The target was the carboxypeptidase regulatory-like domain-containing protein from Deinococcus.

Target sequence: MNRPLLALLLAATTSGAAALSVSGTVTGSPPPQARVAGFVLDPAGQPGAEVVSVPVQDGRFSLDLPDVAPPGRYLSSLRPDAIAWPGVLEPITVSGEASIADLRLYVYADRNGNGRYDSGEGLQEAVPVVGRATLVLSWASTDARVNAARGFSATLGRGWNGLLVEVGRTVKVAPAGRTVNVTLTVGR

Starting minibinder sequence: QRELIKRARRILQKLLEEIIELLEEGKEKEKKKKLKKFKKIFNKYLKNSSLAIEFEIVIDKFGLN

This is the structural model for those sequences.
Amino acid sequence: MNRPLLALLLAATTSGAAALSVSGTVTGSPPPQARVAGFVLDPAGQPGAEVVSVPVQDGRFSLDLPDVAPPGRYLSSLRPDAIAWPGVLEPITVSGEASIADLRLYVYADRNGNGRYDSGEGLQEAVPVVGRATLVLSWASTDARVNAARGFSATLGRGWNGLLVEVGRTVKVAPAGRTVNVTLTVGR
Amino acid sequence: QRELIKRARRILQKLLEEIIELLEEGKEKEKKKKLKKFKKIFNKYLKNSSLAIEFEIVIDKFGLN
Repeated sequence: MNRPLLALLLAATTSGAAALSVSGTVTGSPPPQARVAGFVLDPAGQPGAEVVSVPVQDGRFSLDLPDVAPPGRYLSSLRPDAIAWPGVLEPITVSGEASIADLRLYVYADRNGNGRYDSGEGLQEAVPVVGRATLVLSWASTDARVNAARGFSATLGRGWNGLLVEVGRTVKVAPAGRTVNVTLTVGR
Repeated sequence: QRELIKRARRILQKLLEEIIELLEEGKEKEKKKKLKKFKKIFNKYLKNSSLAIEFEIVIDKFGLN
């Protein structure tokens, strides 16, 4: 049966279908009982709310971002001064009336086995990479566009967005798709 | 504190573009002066947060370490 998308997916509700799936391998020296967790950032750039947490098994992980908006305290109006993505340099322009939140990935040791980050366990920032590109994860409340120096150009849709950003003399940006496989480097 | 971080990021996004332009023009003295200013602001406001990576990727790519 063709999946698709016919009208079926348009009618799908929660159905466990993820808005965006990120999976791949963890490199470096992850701790024992490691988990990969996605946190939306607070305004100071620190991990705020844990959106998702999955175990690392045999050096791999699979993370599904739910189709649920982050808590409102982590959303900010999409303006040039609110964009904290690699490769975004002045001049910056934005179109649309979106609110956004940025998600970052961390690794921690789940020493008590409860499947959550407990304060005191220590978060190690982990950078998701596809080839020469960095995966940027951002939630947007509605459609928007961001343009910046050196050819940076990104289109956001409502919900979770994955952007593959390859920094160079020109900046290449491509959408990651609904499923993306990354190498996750711990300690970056 | 939120507004200080936002302002610092805006300054750094502008400085880094200018630094890359100076690098491309071969203006080493001017580049080094701006890079010193960049590093001072970066180390003060961004280095210990998850916002640092947005600049570190660019710095590494252009060899501005």

All structures were modelled, and every binding effect is a prediction drawn from them rather than a measurement.

Carrying K6Q and I20W, the binder was predicted to bind far more weakly than the starting design, which remained the baseline. In helix 1, K6 had rested against target D81 and I20 against target R150. The mutant could not be placed reliably, so crowding by the bulky tryptophan was only a conjecture.

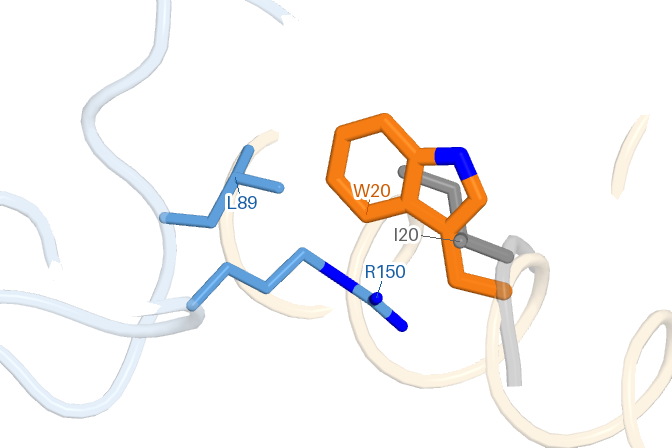
I20W laid onto the earlier pose near target L89 and R150, with the old side chain gray, the new one orange and target residues blue. In every panel, a dashed line is a polar contact in that particular model; only those that persist from model to model count as bonds in the text.

The predicted effect of K61Y and F62Y on affinity was beneficial, and both helix 3 substitutions were kept. Y61 preserved packing against target V167 and G168, removed a positive charge near target R132, and hydrogen-bonded to the target backbone at R169, as Y62 did at G168. These gains apparently outweighed a lost salt bridge between binder E24 and target R169.

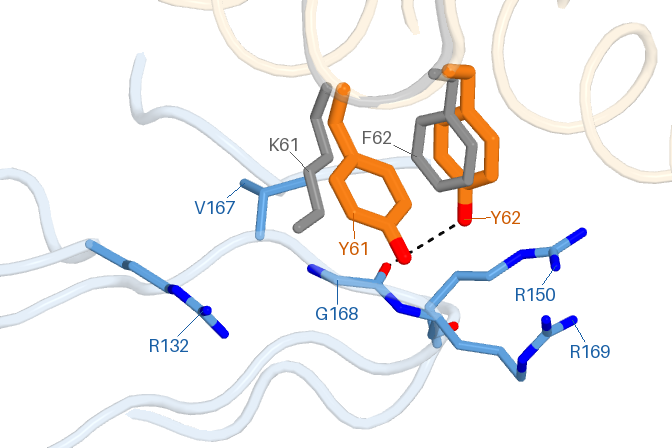
K61Y and F62Y with target R132, V167, G168 and R169.

Were the binder to take on R10L and K14S, a large loss of binding would be expected, and neither was retained. R10 had lain against target P80 and D81 and formed a salt bridge with target E90, which K14 also touched. No dependable pose emerged, but removing both basic side chains plausibly spoiled the match to this acidic patch.

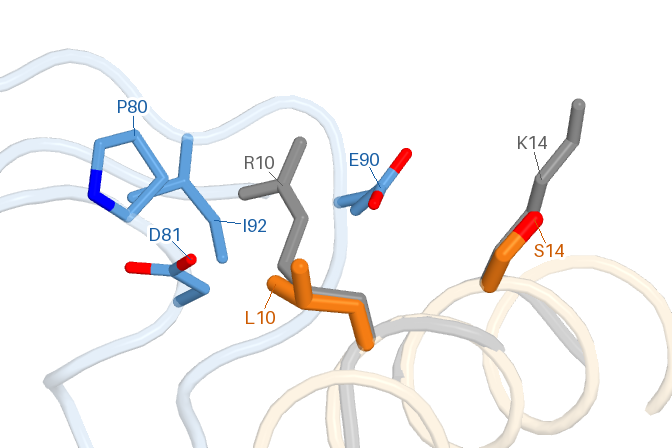
R10L and K14S laid onto the earlier pose near target P80, D81 and E90.

The L51F and E54Q mutant had higher computed affinity and became the baseline. In helix 3, the phenyl ring extended leucine's contact with target A44 and G45 to L41, P43 and A84. Q54 stayed against target A84 and W85 and added hydrogen bonds to the target backbone at I83, V88 and, through its own main chain, G87. An amide can donate to carbonyls where a carboxylate cannot, although neither substitution could be credited alone.

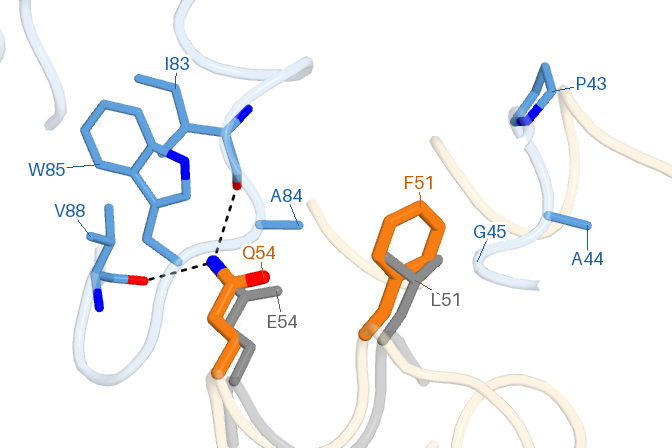
L51F and E54Q with target P43, A44, I83, A84, W85 and V88.

With E17Q and K39R, modelled binding improved, and both were carried forward. Binder position 17 gave up a salt bridge with target R150, remained against target L89 and gained target A149, while binder R10 recovered its salt bridge with target E90. Position 39, in helix 2, made no persistent contact before or after. The contacts did not clearly explain the gain.

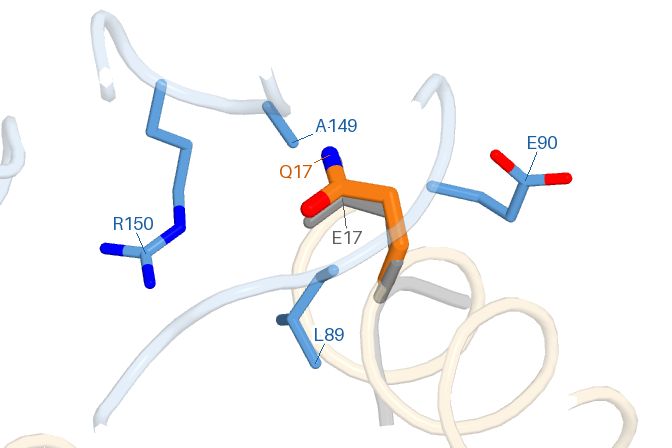
E17Q with target L89, E90, A149 and R150.

Introducing I5L and S50R gave the target a far looser predicted partner, and the baseline stood. L5 lost isoleucine's contact with target A44. In the binder's loop, R50 reached the backbone of target A82 but forfeited serine's hydrogen bonds with target G45, Y106 and E125, suggesting that this site suited a small hydroxyl side chain.

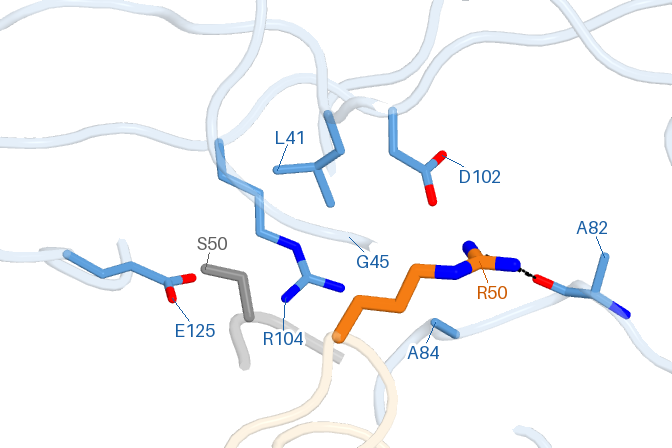
S50R with target L41, G45, A82, R104 and E125.

Bearing K14R and Y61L, the binder was essentially unchanged in predicted binding, and the pair was not adopted. R14 only grazed target E90. L61 packed against target V167 and G168 without tyrosine's hydrogen bond to target R169, implying that this bond was dispensable.

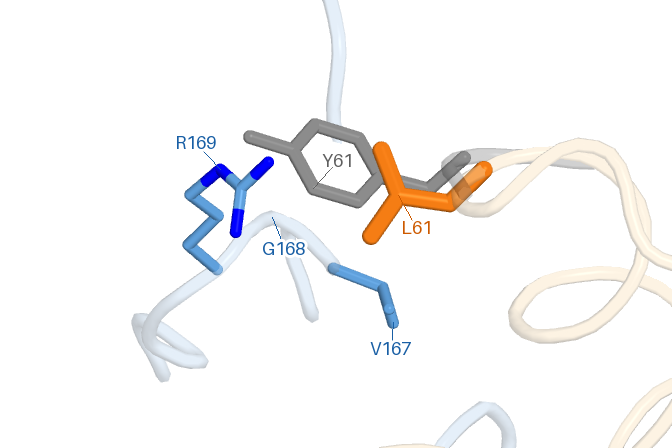
Y61L with target V167, G168 and R169.

The computed effect of Q54I and Y62D on affinity was strongly detrimental, and both were discarded. Isoleucine could not reproduce glutamine's side-chain hydrogen bonds to the target backbone at I83 and V88, and D62 lost even tyrosine's marginal contacts. The pose shifted, with binder R2 and I5 leaving target P43 and A44, consistent with an anchoring role for Q54.

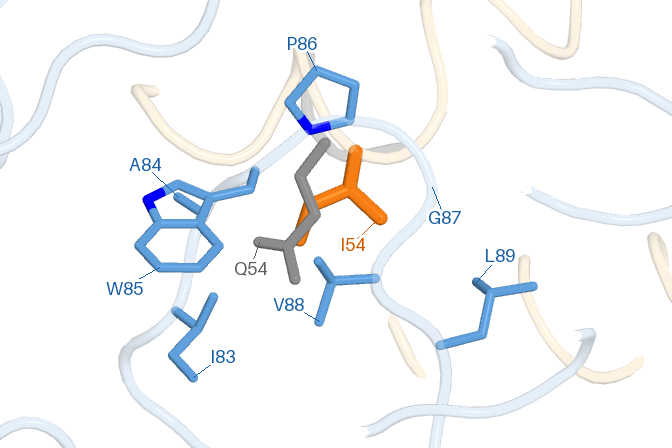
Q54I with target I83, A84, G87 and V88.

Taking on F51L and Q54E was expected to cause a large loss of binding, so the baseline was retained. This reversion shrank the footprint of binder position 51 to target G45 and removed the hydrogen bonds from position 54 to target I83, G87 and V88. It supported the value of the pair without separating their contributions.

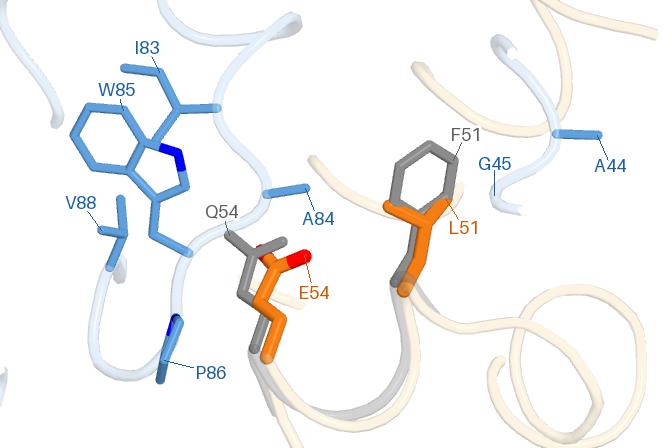
F51L and Q54E with target G45, I83, A84, W85 and V88.

The R2S and E56Q mutant had predicted affinity similar to the baseline and was not kept. S2 merely brushed target P43, where arginine had packed, and binder position 56 had no lasting target contact in either form. Both positions appeared peripheral.

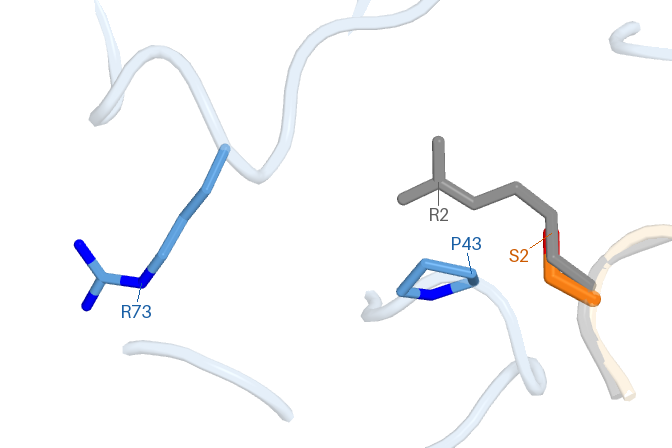
R2S with target P43 and R73.

With K6Y and F51K, modelled binding held steady, and the baseline stayed in place. Y6 added target P43 and A82 to the existing D81 contact. K51 still lay along target L41, G45 and A84 and hydrogen-bonded to the target backbone at D42 and P43. Lysine's long chain and amine may have stood in for the ring, or Y6 may have offset a loss.

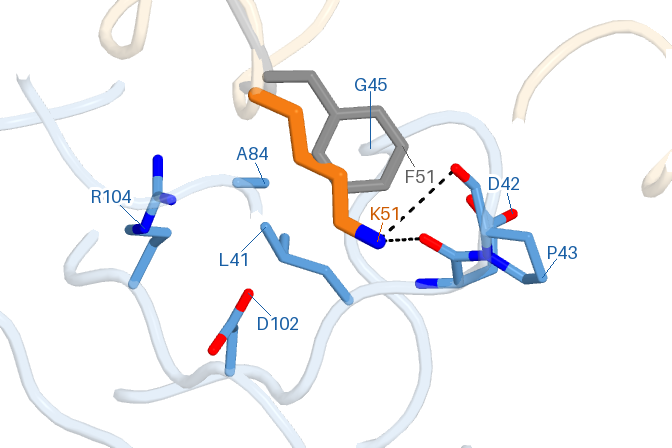
F51K with target L41, D42, P43, G45 and A84.

Building in Q17M and Y62F made the binder a looser predicted partner, and neither was carried forward. M17 kept target L89 but lost A149, while binder position 62 remained at the fringe of the interface. Binder R10 also lost its packing against target P80, D81 and E90, so the cost may have been partly indirect.

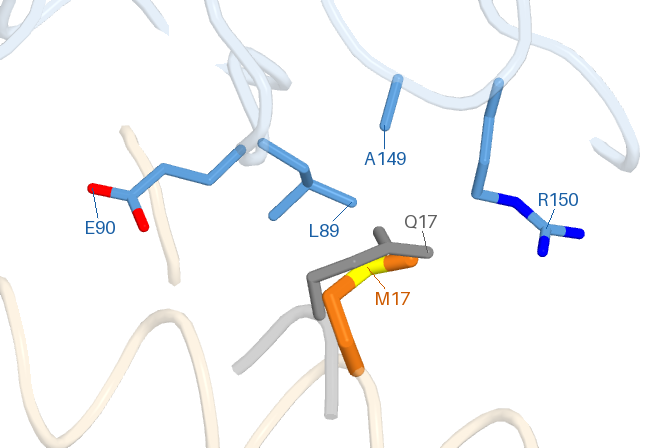
Q17M with target L89, E90, A149 and R150.

Carrying R2Y and N48D, the binder was predicted to bind about as well as the baseline, which it did not replace. Y2 touched target A44 as well as P43. D48 preserved the hydrogen bond to target Q46, presumably because that bond came from the binder's main chain.

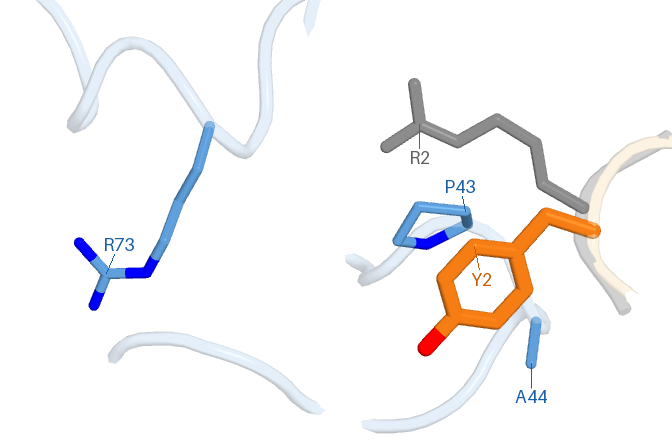
R2Y with target P43, A44 and R73.

The expected effect of K6A and N48P on affinity was detrimental, and both were dropped. Alanine no longer reached target D81, and binder R10 lost its salt bridge with target E90. P48 retained the main-chain bond to target Q46, so weaker helix 1 contacts offered one explanation, though proline may also have strained the loop.

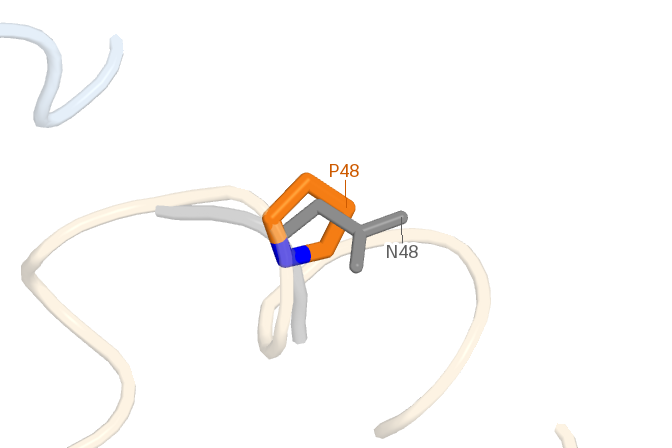
N48P, with no target residue close enough to be drawn.

Were the binder to acquire I5V and V58P, the predicted result would be weaker binding, and the baseline was kept. V5 still met target A44, whereas P58 traded valine's packing against target G87 for glancing contacts with P86 and V167. Proline lacks a backbone amide hydrogen and may have distorted helix 3.

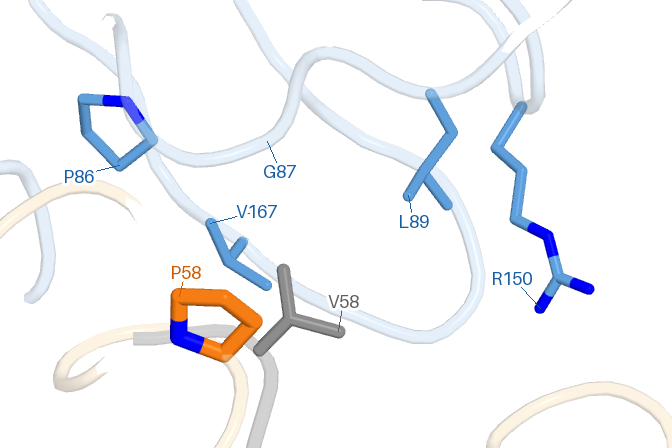
V58P with target P86, G87 and V167.

The R2K and Q13Y mutant had far lower computed affinity and was set aside. K2 maintained the contact with target P43. Y13 lay against target V88 and L89 but lost glutamine's hydrogen bonds to the target backbone at P80, I83 and E90, along with its I92 contact. Aromatic packing seemed a poor replacement for that network.

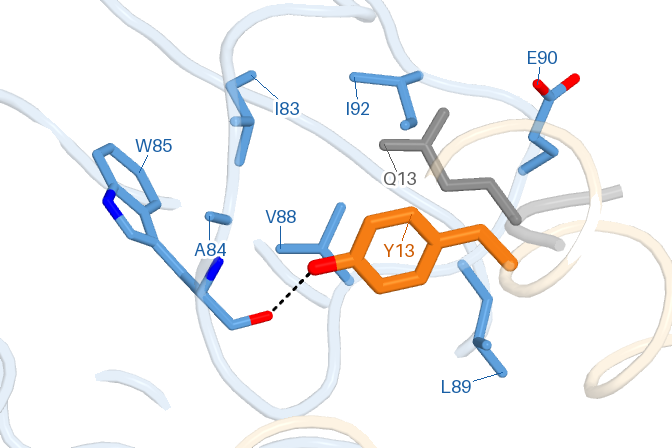
Q13Y with target I83, V88, L89, E90 and I92.

The best design overall combined E17Q, K39R, L51F, E54Q, K61Y and F62Y. Its interface was modelled with confidence, and it was predicted to bind far better than the starting design.

Final sequence: QRELIKRARRILQKLLQEIIELLEEGKEKEKKKKLKKFRKIFNKYLKNSSFAIQFEIVIDYYGLN

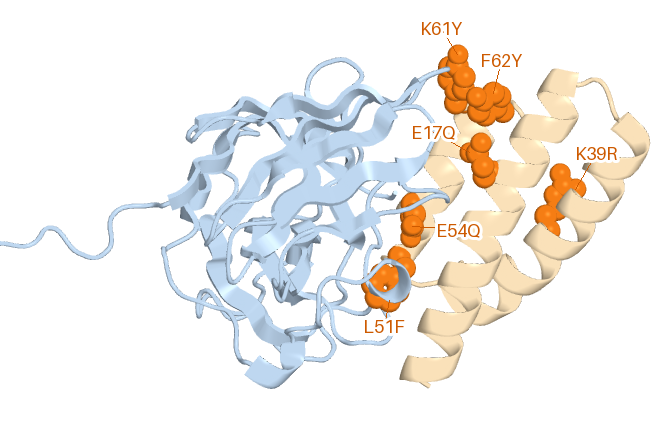
The final complex, with the target pale blue, the binder pale orange and side chains that differ from the start as orange spheres.

Taken together, the predictions favored a binder that hydrogen-bonded to the target backbone between P80 and E90, with glutamine at binder positions 13 and 54. They also favored a small hydroxyl side chain at position 50 for target Y106 and E125, and a side chain at 51 large enough to span target L41, G45 and A84, such as phenylalanine or, alongside Y6, lysine. Support came from binder R10 facing target D81 and E90, Q17 beside target L89 and A149, and an uncharged tyrosine or leucine at 61 near target G168, while binder position 2 tolerated variety.

Because substitutions came in pairs, these assignments remained inferences. With that caution, the predictions argued against replacing the binder's glutamines at 13 and 54 with hydrophobic residues, placing glutamate at 54 or arginine at 50, stripping the positive charges from both 10 and 14, and introducing proline at 48 or 58.